User: Which surface of the target, an N-acetyltransferase domain-containing protein from Microbacterium, does this nanobody cover?

Target: MPAGSPDCARSPTRVPAAPGAPERTYPVGVTELRFTNEADASRYTLYRGDDLVGVLDYRDDGRTVAMTRAYTVPTFRGHGYAGDLVSRAVGELEQRGDRGVIPVCWYVADWFEANPAHRGLLKRTA

Starting nanobody: QVQLQESGGGLVQAGGSLRLSCAASGSISGNDFMGWYRQAPGKQREFVAISDDRAELYAGSVKGRFTISRDNAKNTVYLQMNSLEPEDTAVYYCNVFVDFEDYWGQGTQVTVSA

Here is the predicted structure of the unmutated complex.
Amino acid sequence: MPAGSPDCARSPTRVPAAPGAPERTYPVGVTELRFTNEADASRYTLYRGDDLVGVLDYRDDGRTVAMTRAYTVPTFRGHGYAGDLVSRAVGELEQRGDRGVIPVCWYVADWFEANPAHRGLLKRTA
Amino acid sequence: QVQLQESGGGLVQAGGSLRLSCAASGSISGNDFMGWYRQAPGKQREFVAISDDRAELYAGSVKGRFTISRDNAKNTVYLQMNSLEPEDTAVYYCNVFVDFEDYWGQGTQVTVSA
Repeated sequence: MPAGSPDCARSPTRVPAAPGAPERTYPVGVTELRFTNEADASRYTLYRGDDLVGVLDYRDDGRTVAMTRAYTVPTFRGHGYAGDLVSRAVGELEQRGDRGVIPVCWYVADWFEANPAHRGLLKRTA
Repeated sequence: QVQLQESGGGLVQAGGSLRLSCAASGSISGNDFMGWYRQAPGKQREFVAISDDRAELYAGSVKGRFTISRDNAKNTVYLQMNSLEPEDTAVYYCNVFVDFEDYWGQGTQVTVSA
């Protein structure tokens, strides 16, 4: 289904992600990413050092996590961080094993299509 | 379509305080992000704070010193900046994220002198 959800925040189109510039072998001194489930706000956050990179909003009814909005801070768009954030959230839920996922946000739905190994989370029901 | 007007910038000594305001015209709901970014000369625009009806998020460099707040009845977002440092000198931009689009104000200059 191509229609975007009203709650689905635009994530940068995957284009020149970390473009593998030939001369640039790697970023020196790269600050590691800090991924957190801010459960009180029903929101996953991703920081790079002191900088917010993005958020993934959800609603959790005790059985199912509906992922409703992916938002990437404008200066970090186009670098694959939205996908990274979804991947980390999915991994956390797989480790817990007590929730299914509804990809309300179109970006998350597309992510699951591109990552079919994780479709087991979509089958979780009441 | 959203139009944004910032105010409250100016010159202040280090350790001082300023309060920025941004009034928005157009349709904005509580779950839309309103926030602040800043840009110092020669640097990229960087995140400062955002707010929606769930919570506030801050850049680590300003957490504890800056407070974002909203008055949804007035479609207005505020940034209270305390304990200002020269490194906070920048043009501060109001931002709203609605319907997959960012809207930006024209910016207000904040200058913190030693």

Advisor: It covers a sheet face and neighbouring loops, where the target's Leu52, Val55, Tyr71, Val73 and Pro74 offer nonpolar surface, flanked by Arg43, Arg69 and Arg77. All structures and binding effects here are computed, not measured. Numbering is sequential along each chain, not an antibody scheme.

User: The first step is F97Y/F100L/D102N, all in CDR3. What happens?

Advisor: It is predicted to diminish binding sharply, and no reliable pose emerges. Originally, binder Phe97 rests on target Tyr71, binder Phe100 lies against target Cys8, Ala9, Arg10 and Trp106, and binder Asp102 forms a salt bridge with target Arg77. Asparagine removes that negative charge, but the three effects cannot be separated.

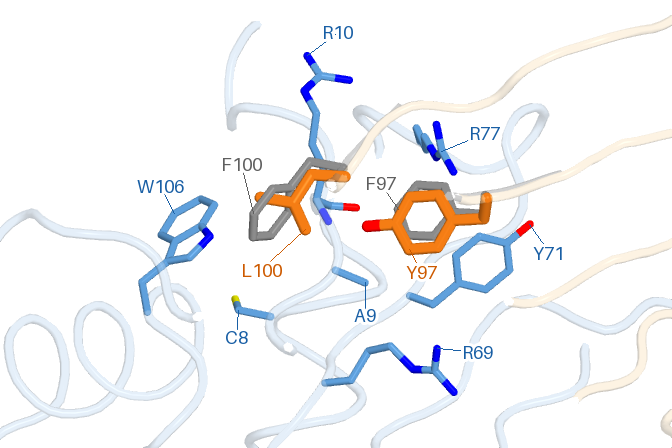
F100L/F97Y overlaid on the earlier pose near target Arg10, Tyr71 and Trp106, with old side chains gray, new ones orange and target residues blue. Each close-up shows one of several predicted models, with close polar atoms joined by dashes; the discussion ignores those that don't recur across predictions.

User: What about F33W/F100P?

Advisor: This scores far below the incumbent, still the starting design. Binder Phe33, in CDR1, sits among target Arg43, Val55, Arg69 and Tyr71. Tryptophan may crowd that site and proline may distort CDR3, but the model cannot place the variant well enough to tell.

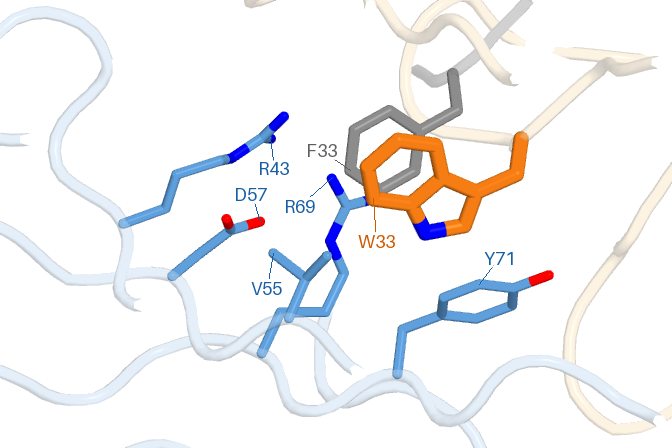
F33W among target Arg43, Val55, Arg69 and Tyr71.

User: And D52P/Y58E/F100I?

Advisor: It is much less likely to bind, by the model, and its position is unresolved. In CDR2, Asp52 pairs with target Arg43 and Arg69, while the binder's Tyr58 backbone hydrogen-bonds to target Tyr47. Proline cannot make those salt bridges, a plausible cost alongside the other replacements.

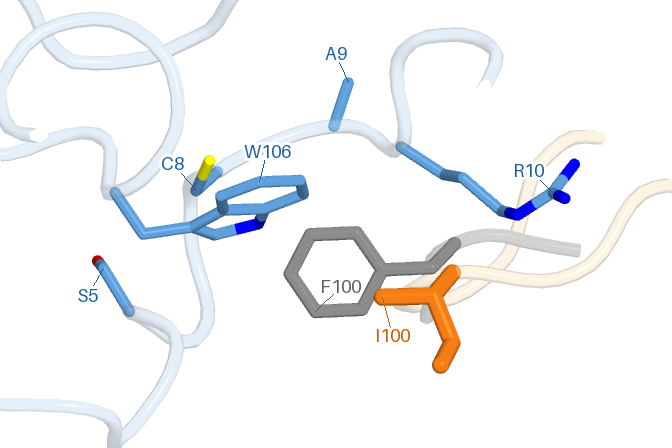
F100I overlaid on the earlier pose near target Cys8, Arg10 and Trp106.

User: How does L57Y/A59L/D102T fare?

Advisor: The modelled interface deteriorates severely, leaving no dependable arrangement. In the incumbent's CDR2, Leu57 contacts target Thr45 and Leu52, and Ala59 grazes target Asp50. Both grow larger while binder position 102 loses its charge, so blame remains open.

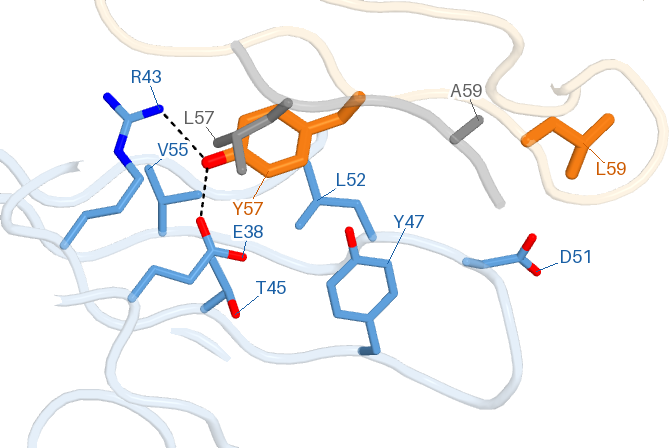
L57Y/A59L near target Glu38, Arg43, Thr45 and Leu52.

User: What does N95E/F100Y/D102A do?

Advisor: It is predicted to diminish binding greatly, with no trustworthy pose. Binder Asn95, at the base of CDR3, only brushes target Tyr71, and glutamate could put a poorly solvated charge there. Alanine also forfeits the salt bridge to target Arg77.

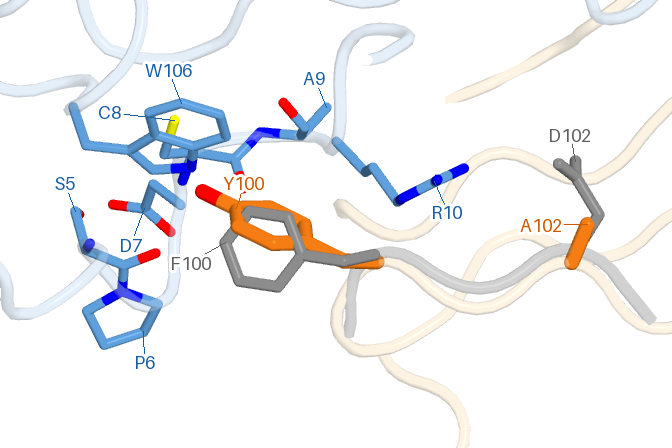
F100Y/D102A overlaid on the earlier pose, with target Cys8, Arg10 and Trp106 drawn.

User: And L57D/N95W/D102W?

Advisor: It scores far below the incumbent, and the nanobody docks differently. Binder residue 57 leaves target Thr45 and Leu52 for Cys8 and Ala9. Binder Trp102 meets target Val104 instead of Arg77, and binder Trp95 finds no lasting partner. The relocation suggests that this combination suits the original site poorly.

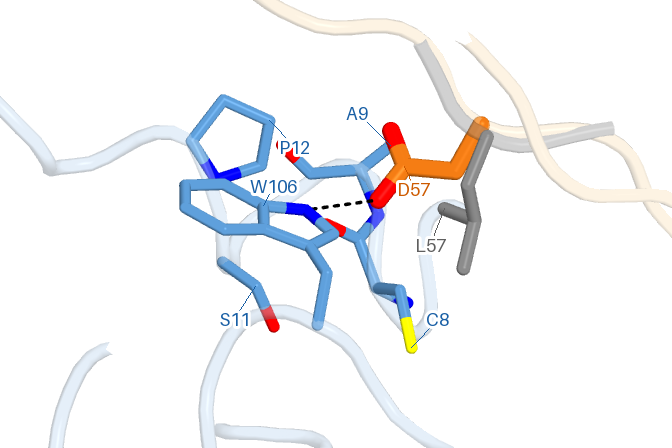
L57D near target Cys8, Ala9 and Trp106, with the old binder laid onto the new pose.

User: What comes of N31H/F33W/N95V?

Advisor: The variant is far less likely to bind, by the model, and cannot be placed with confidence. Binder Asn31, in CDR1, hydrogen-bonds to target Arg69 through its backbone, which histidine could in principle preserve. Suspicion falls on the recurring tryptophan, though it is not isolated.

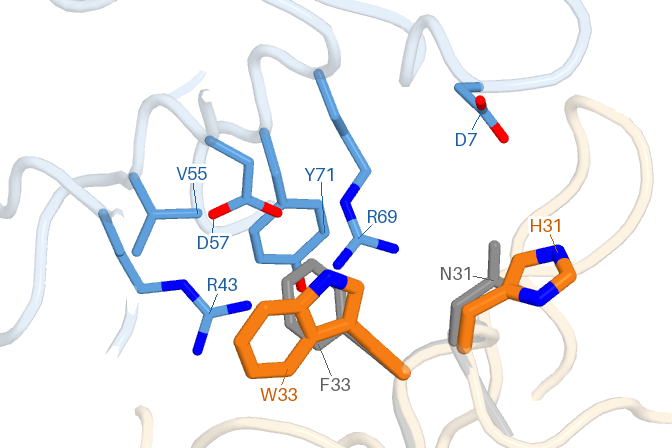
F33W/N31H overlaid on the earlier pose near target Arg43, Arg69 and Tyr71.

User: How about A55G/L57Y, in CDR2?

Advisor: The pair is predicted to boost binding and becomes the incumbent. Binder Tyr57 keeps leucine's contacts with target Thr45 and Leu52 and adds hydrogen bonds to target Glu38 and Arg43. Its ring and hydroxyl seem suited to a nonpolar patch with a charged rim. Binder Gly55 only skims target Arg43, but may contribute by relaxing the loop.

Nearby contacts shift too: binder Tyr37 loses its hydrogen bond to target Tyr71 and gains contact with Thr75, while the binder's Gly60 backbone bonds to target Asp51. Tyrosine at 57 is evidently acceptable, which points to A59L or D102T in the earlier loss.

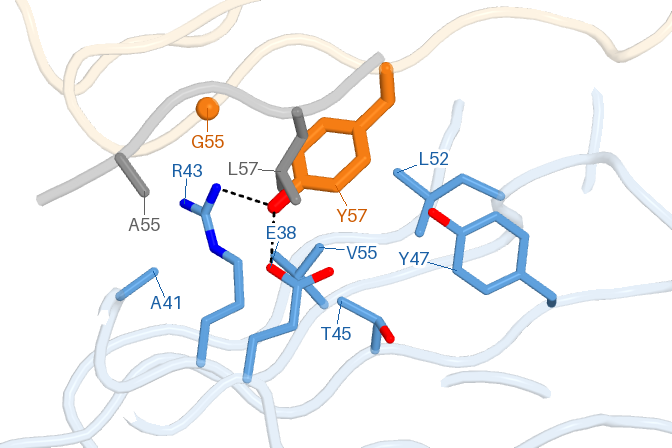
L57Y/A55G near target Glu38, Arg43, Thr45 and Leu52.

User: What does F33E/F100Y do on that background?

Advisor: The modelled interface deteriorates. Binder Glu33 gains a salt bridge to target Arg69 and still touches Tyr71, but loses Val55. Binder Asp52 loses its own bridge to that arginine, so the acids may be competing. Binder Tyr100 extends its contact from target Arg10 to Pro6, Cys8 and Ala9 and hydrogen-bonds to the Cys8 backbone, yet the pair is a net loss.

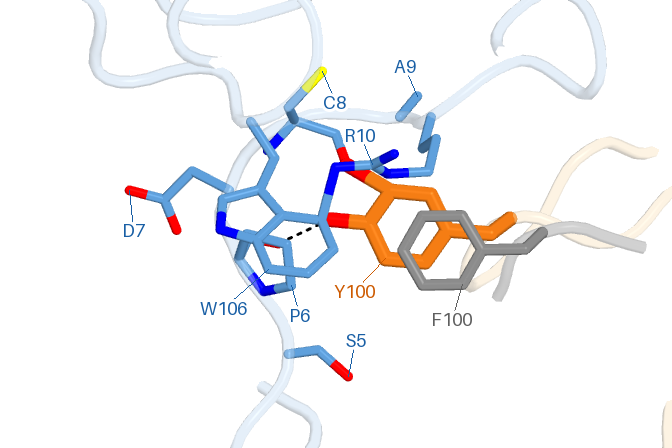
F100Y near target Pro6, Cys8, Ala9 and Arg10.

User: And F33D/I50V/F100Q?

Advisor: This scores far below the incumbent, without a credible pose. Aspartate replaces the ring lying on target Val55, Arg69 and Tyr71, valine shortens the CDR2 side chain touching target Leu52, and glutamine replaces the ring against target Arg10. Lost nonpolar packing is a reasonable guess.

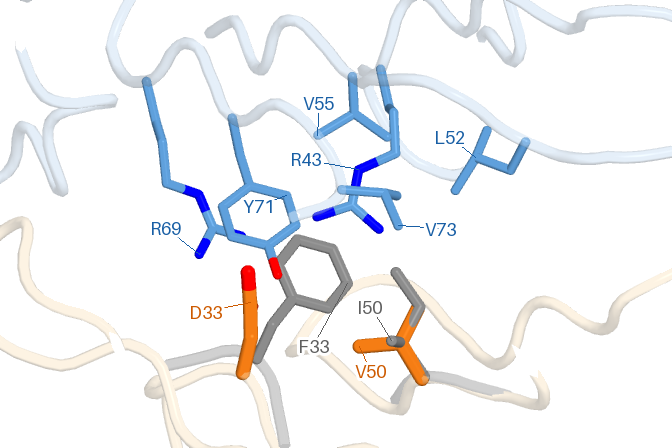
F33D/I50V overlaid on the earlier pose near target Leu52, Val55 and Tyr71.

User: What is the outcome of Y58D/F97N/F100G?

Advisor: It is more likely to bind, by the model, and takes over as incumbent. Binder Asn97 retains target Tyr71 but gives up phenylalanine's contacts with Arg10 and Arg77. Binder Gly100 just grazes target Ala9 and Arg10, and binder Asp58, like the tyrosine before it, hardly reaches target Asp50. The framework's Phe47 gains contact with target Phe76.

These contacts do not readily explain the gain. A less bulky CDR3 may let the framework settle better, but no replacement can be credited individually.

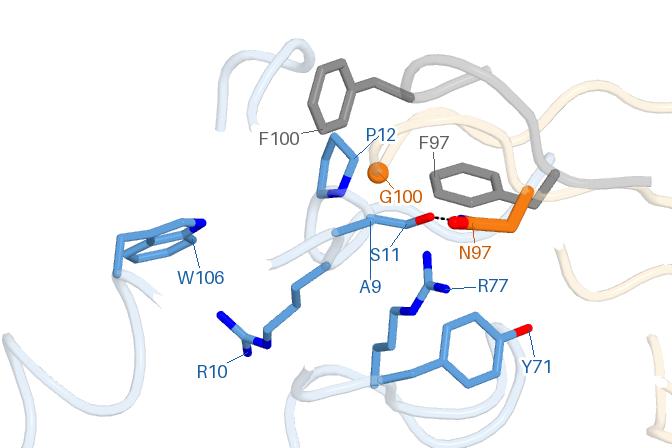
F97N/F100G near target Ala9, Arg10, Tyr71 and Arg77.

User: Where does N31H/D102R land?

Advisor: Far below the incumbent, with no settled pose. Arginine puts a positive charge where binder Asp102 pairs with target Arg77, so repulsion is plausible. The histidine, at the backbone contact with target Arg69, could also contribute.

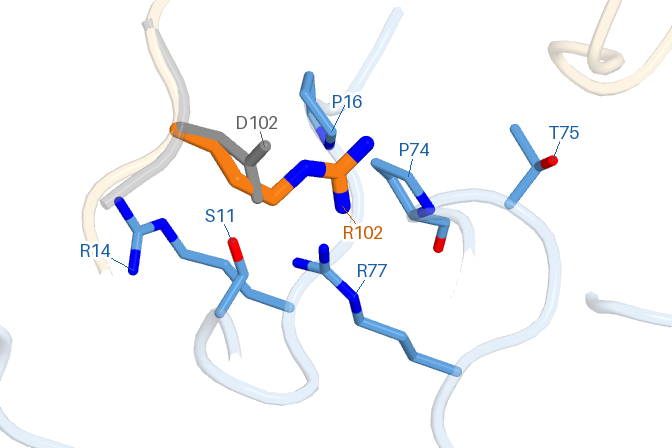
D102R overlaid on the earlier pose near target Arg14, Pro74 and Arg77.

User: And F33W/D102S?

Advisor: The modelled interface deteriorates drastically, and placement is uncertain. Tryptophan enlarges the side chain against target Val55, Arg69 and Tyr71, while serine removes the charge facing target Arg77. Both kinds of replacement recur in large losses, and either could suffice.

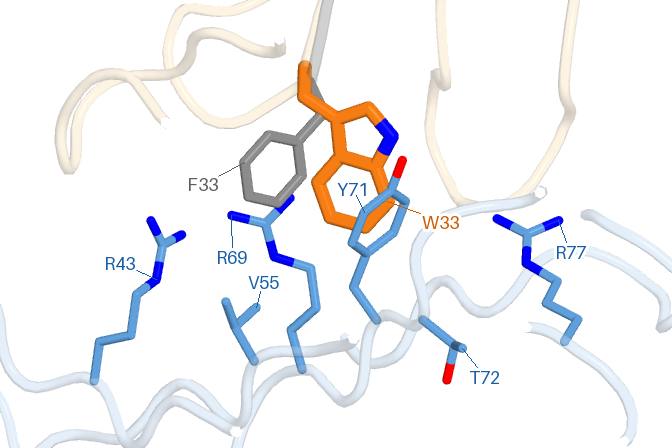
F33W overlaid on the earlier pose near target Val55, Arg69 and Tyr71.

User: What about D58R/E101V?

Advisor: Predicted binding is essentially unchanged, so the incumbent stays. Binder residue 58 only skirts target Asp50 with either charge. In CDR3, Val101 loses glutamate's salt bridge to target Arg14 and finds no steady substitute. That bridge appears dispensable, perhaps because water competes for it.

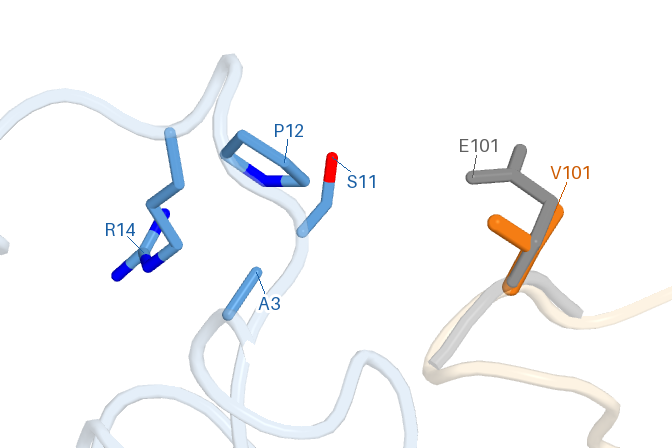
E101V near target Pro12 and Arg14.

User: How does N31S/F33I/E56K compare?

Advisor: It scores about level and is not carried forward. Binder Ser31 preserves the backbone hydrogen bond to target Arg69. Binder Ile33 loses target Val55 but keeps Arg69 and Tyr71, suggesting that an aliphatic side chain can serve here. Position 56, in CDR2, has no steady partner before or after.

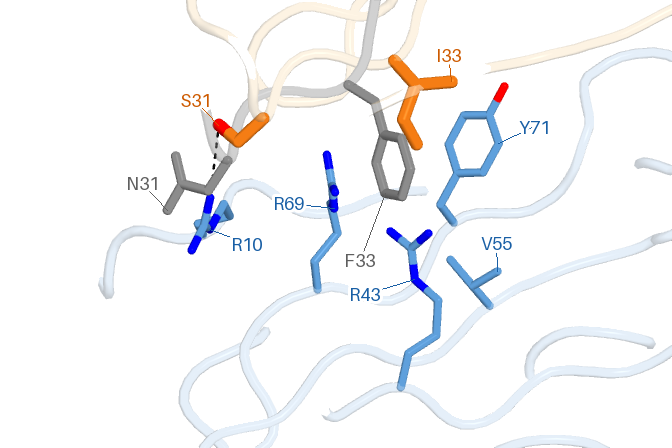
F33I/N31S near target Val55, Arg69 and Tyr71.

User: And Y57D/N95P?

Advisor: These are predicted to diminish binding heavily, and no clear pose forms. Aspartate removes the tyrosine that bonds to target Glu38 and Arg43 and rests on Leu52, and it may repel that glutamate. Proline could disturb the base of CDR3, where binder Asn95 lightly touches target Tyr71 and Pro74.

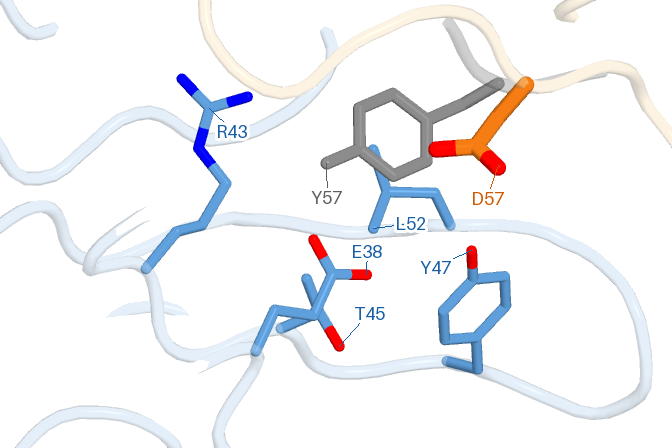
Y57D overlaid on the earlier pose near target Glu38, Arg43 and Leu52.

User: What happens with S29L/F33I/E101R?

Advisor: The modelled interface holds about steady, leaving the incumbent in place. Position 29, in CDR1, makes no lasting contact either way, and binder Ile33 again keeps target Arg69 and Tyr71. Binder Arg101 loses the bridge to target Arg14 and approaches the like-charged Arg10 at little apparent cost.

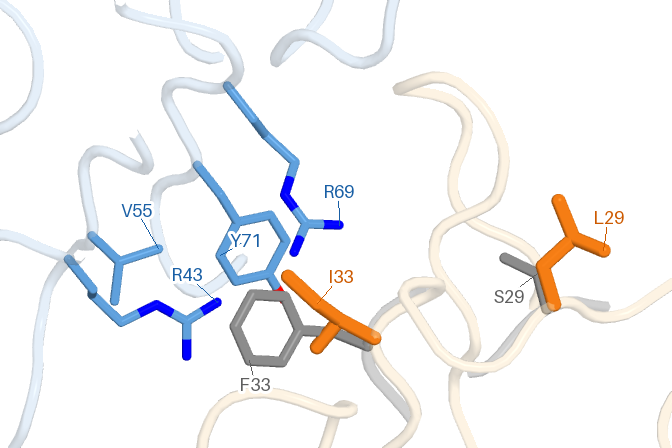
F33I/S29L, with target Val55, Arg69 and Tyr71 drawn.

User: Which design is best overall?

Advisor: The one carrying A55G/L57Y/Y58D/F97N/F100G, which scores above the start and has a confidently predicted interface.

Its sequence: QVQLQESGGGLVQAGGSLRLSCAASGSISGNDFMGWYRQAPGKQREFVAISDDRGEYDAGSVKGRFTISRDNAKNTVYLQMNSLEPEDTAVYYCNVNVDGEDYWGQGTQVTVSA

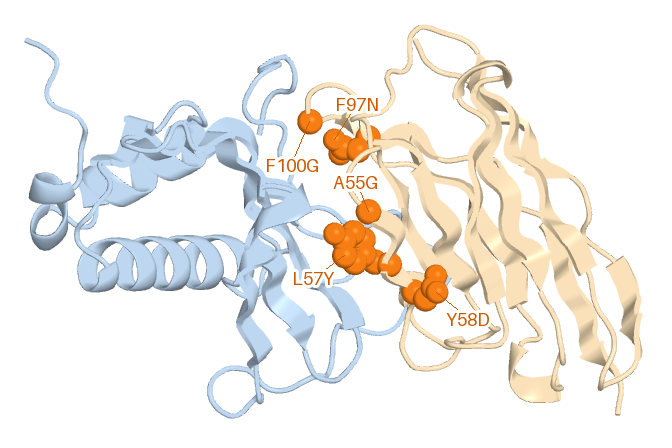
The final complex, with the target pale blue, the binder pale orange and side chains that differ from the start as orange spheres.

User: So what does this target want from a binder?

Advisor: The predictions favor a moderately sized hydrophobic residue at binder position 33, phenylalanine or isoleucine, against target Arg69 and Tyr71. At 57 they favor tyrosine, which combines packing on target Leu52 with hydrogen bonds to Glu38 and Arg43. They also favor keeping binder Asp52 opposite target Arg43 and Arg69, and binder Asp102 opposite target Arg77. Every variant replacing either aspartate falls far behind, though always with other replacements present.

Around these, binder Tyr37, Phe47 and Trp104 cover the target's loop from Val73 to Phe76, binder Ile50 meets target Leu52, and binder Arg54 hydrogen-bonds to the target backbone at Ala41 and Ser42. Binder positions 97 and 100 need no aromatic rings, and 29, 56, 58 and 101 appear tolerant.

With the caution that replacements always come in groups, the predictions favor avoiding tryptophan or an acid at binder position 33, aspartate at 57, replacement of Asn95, and loss of the negative charge at 52 or 102.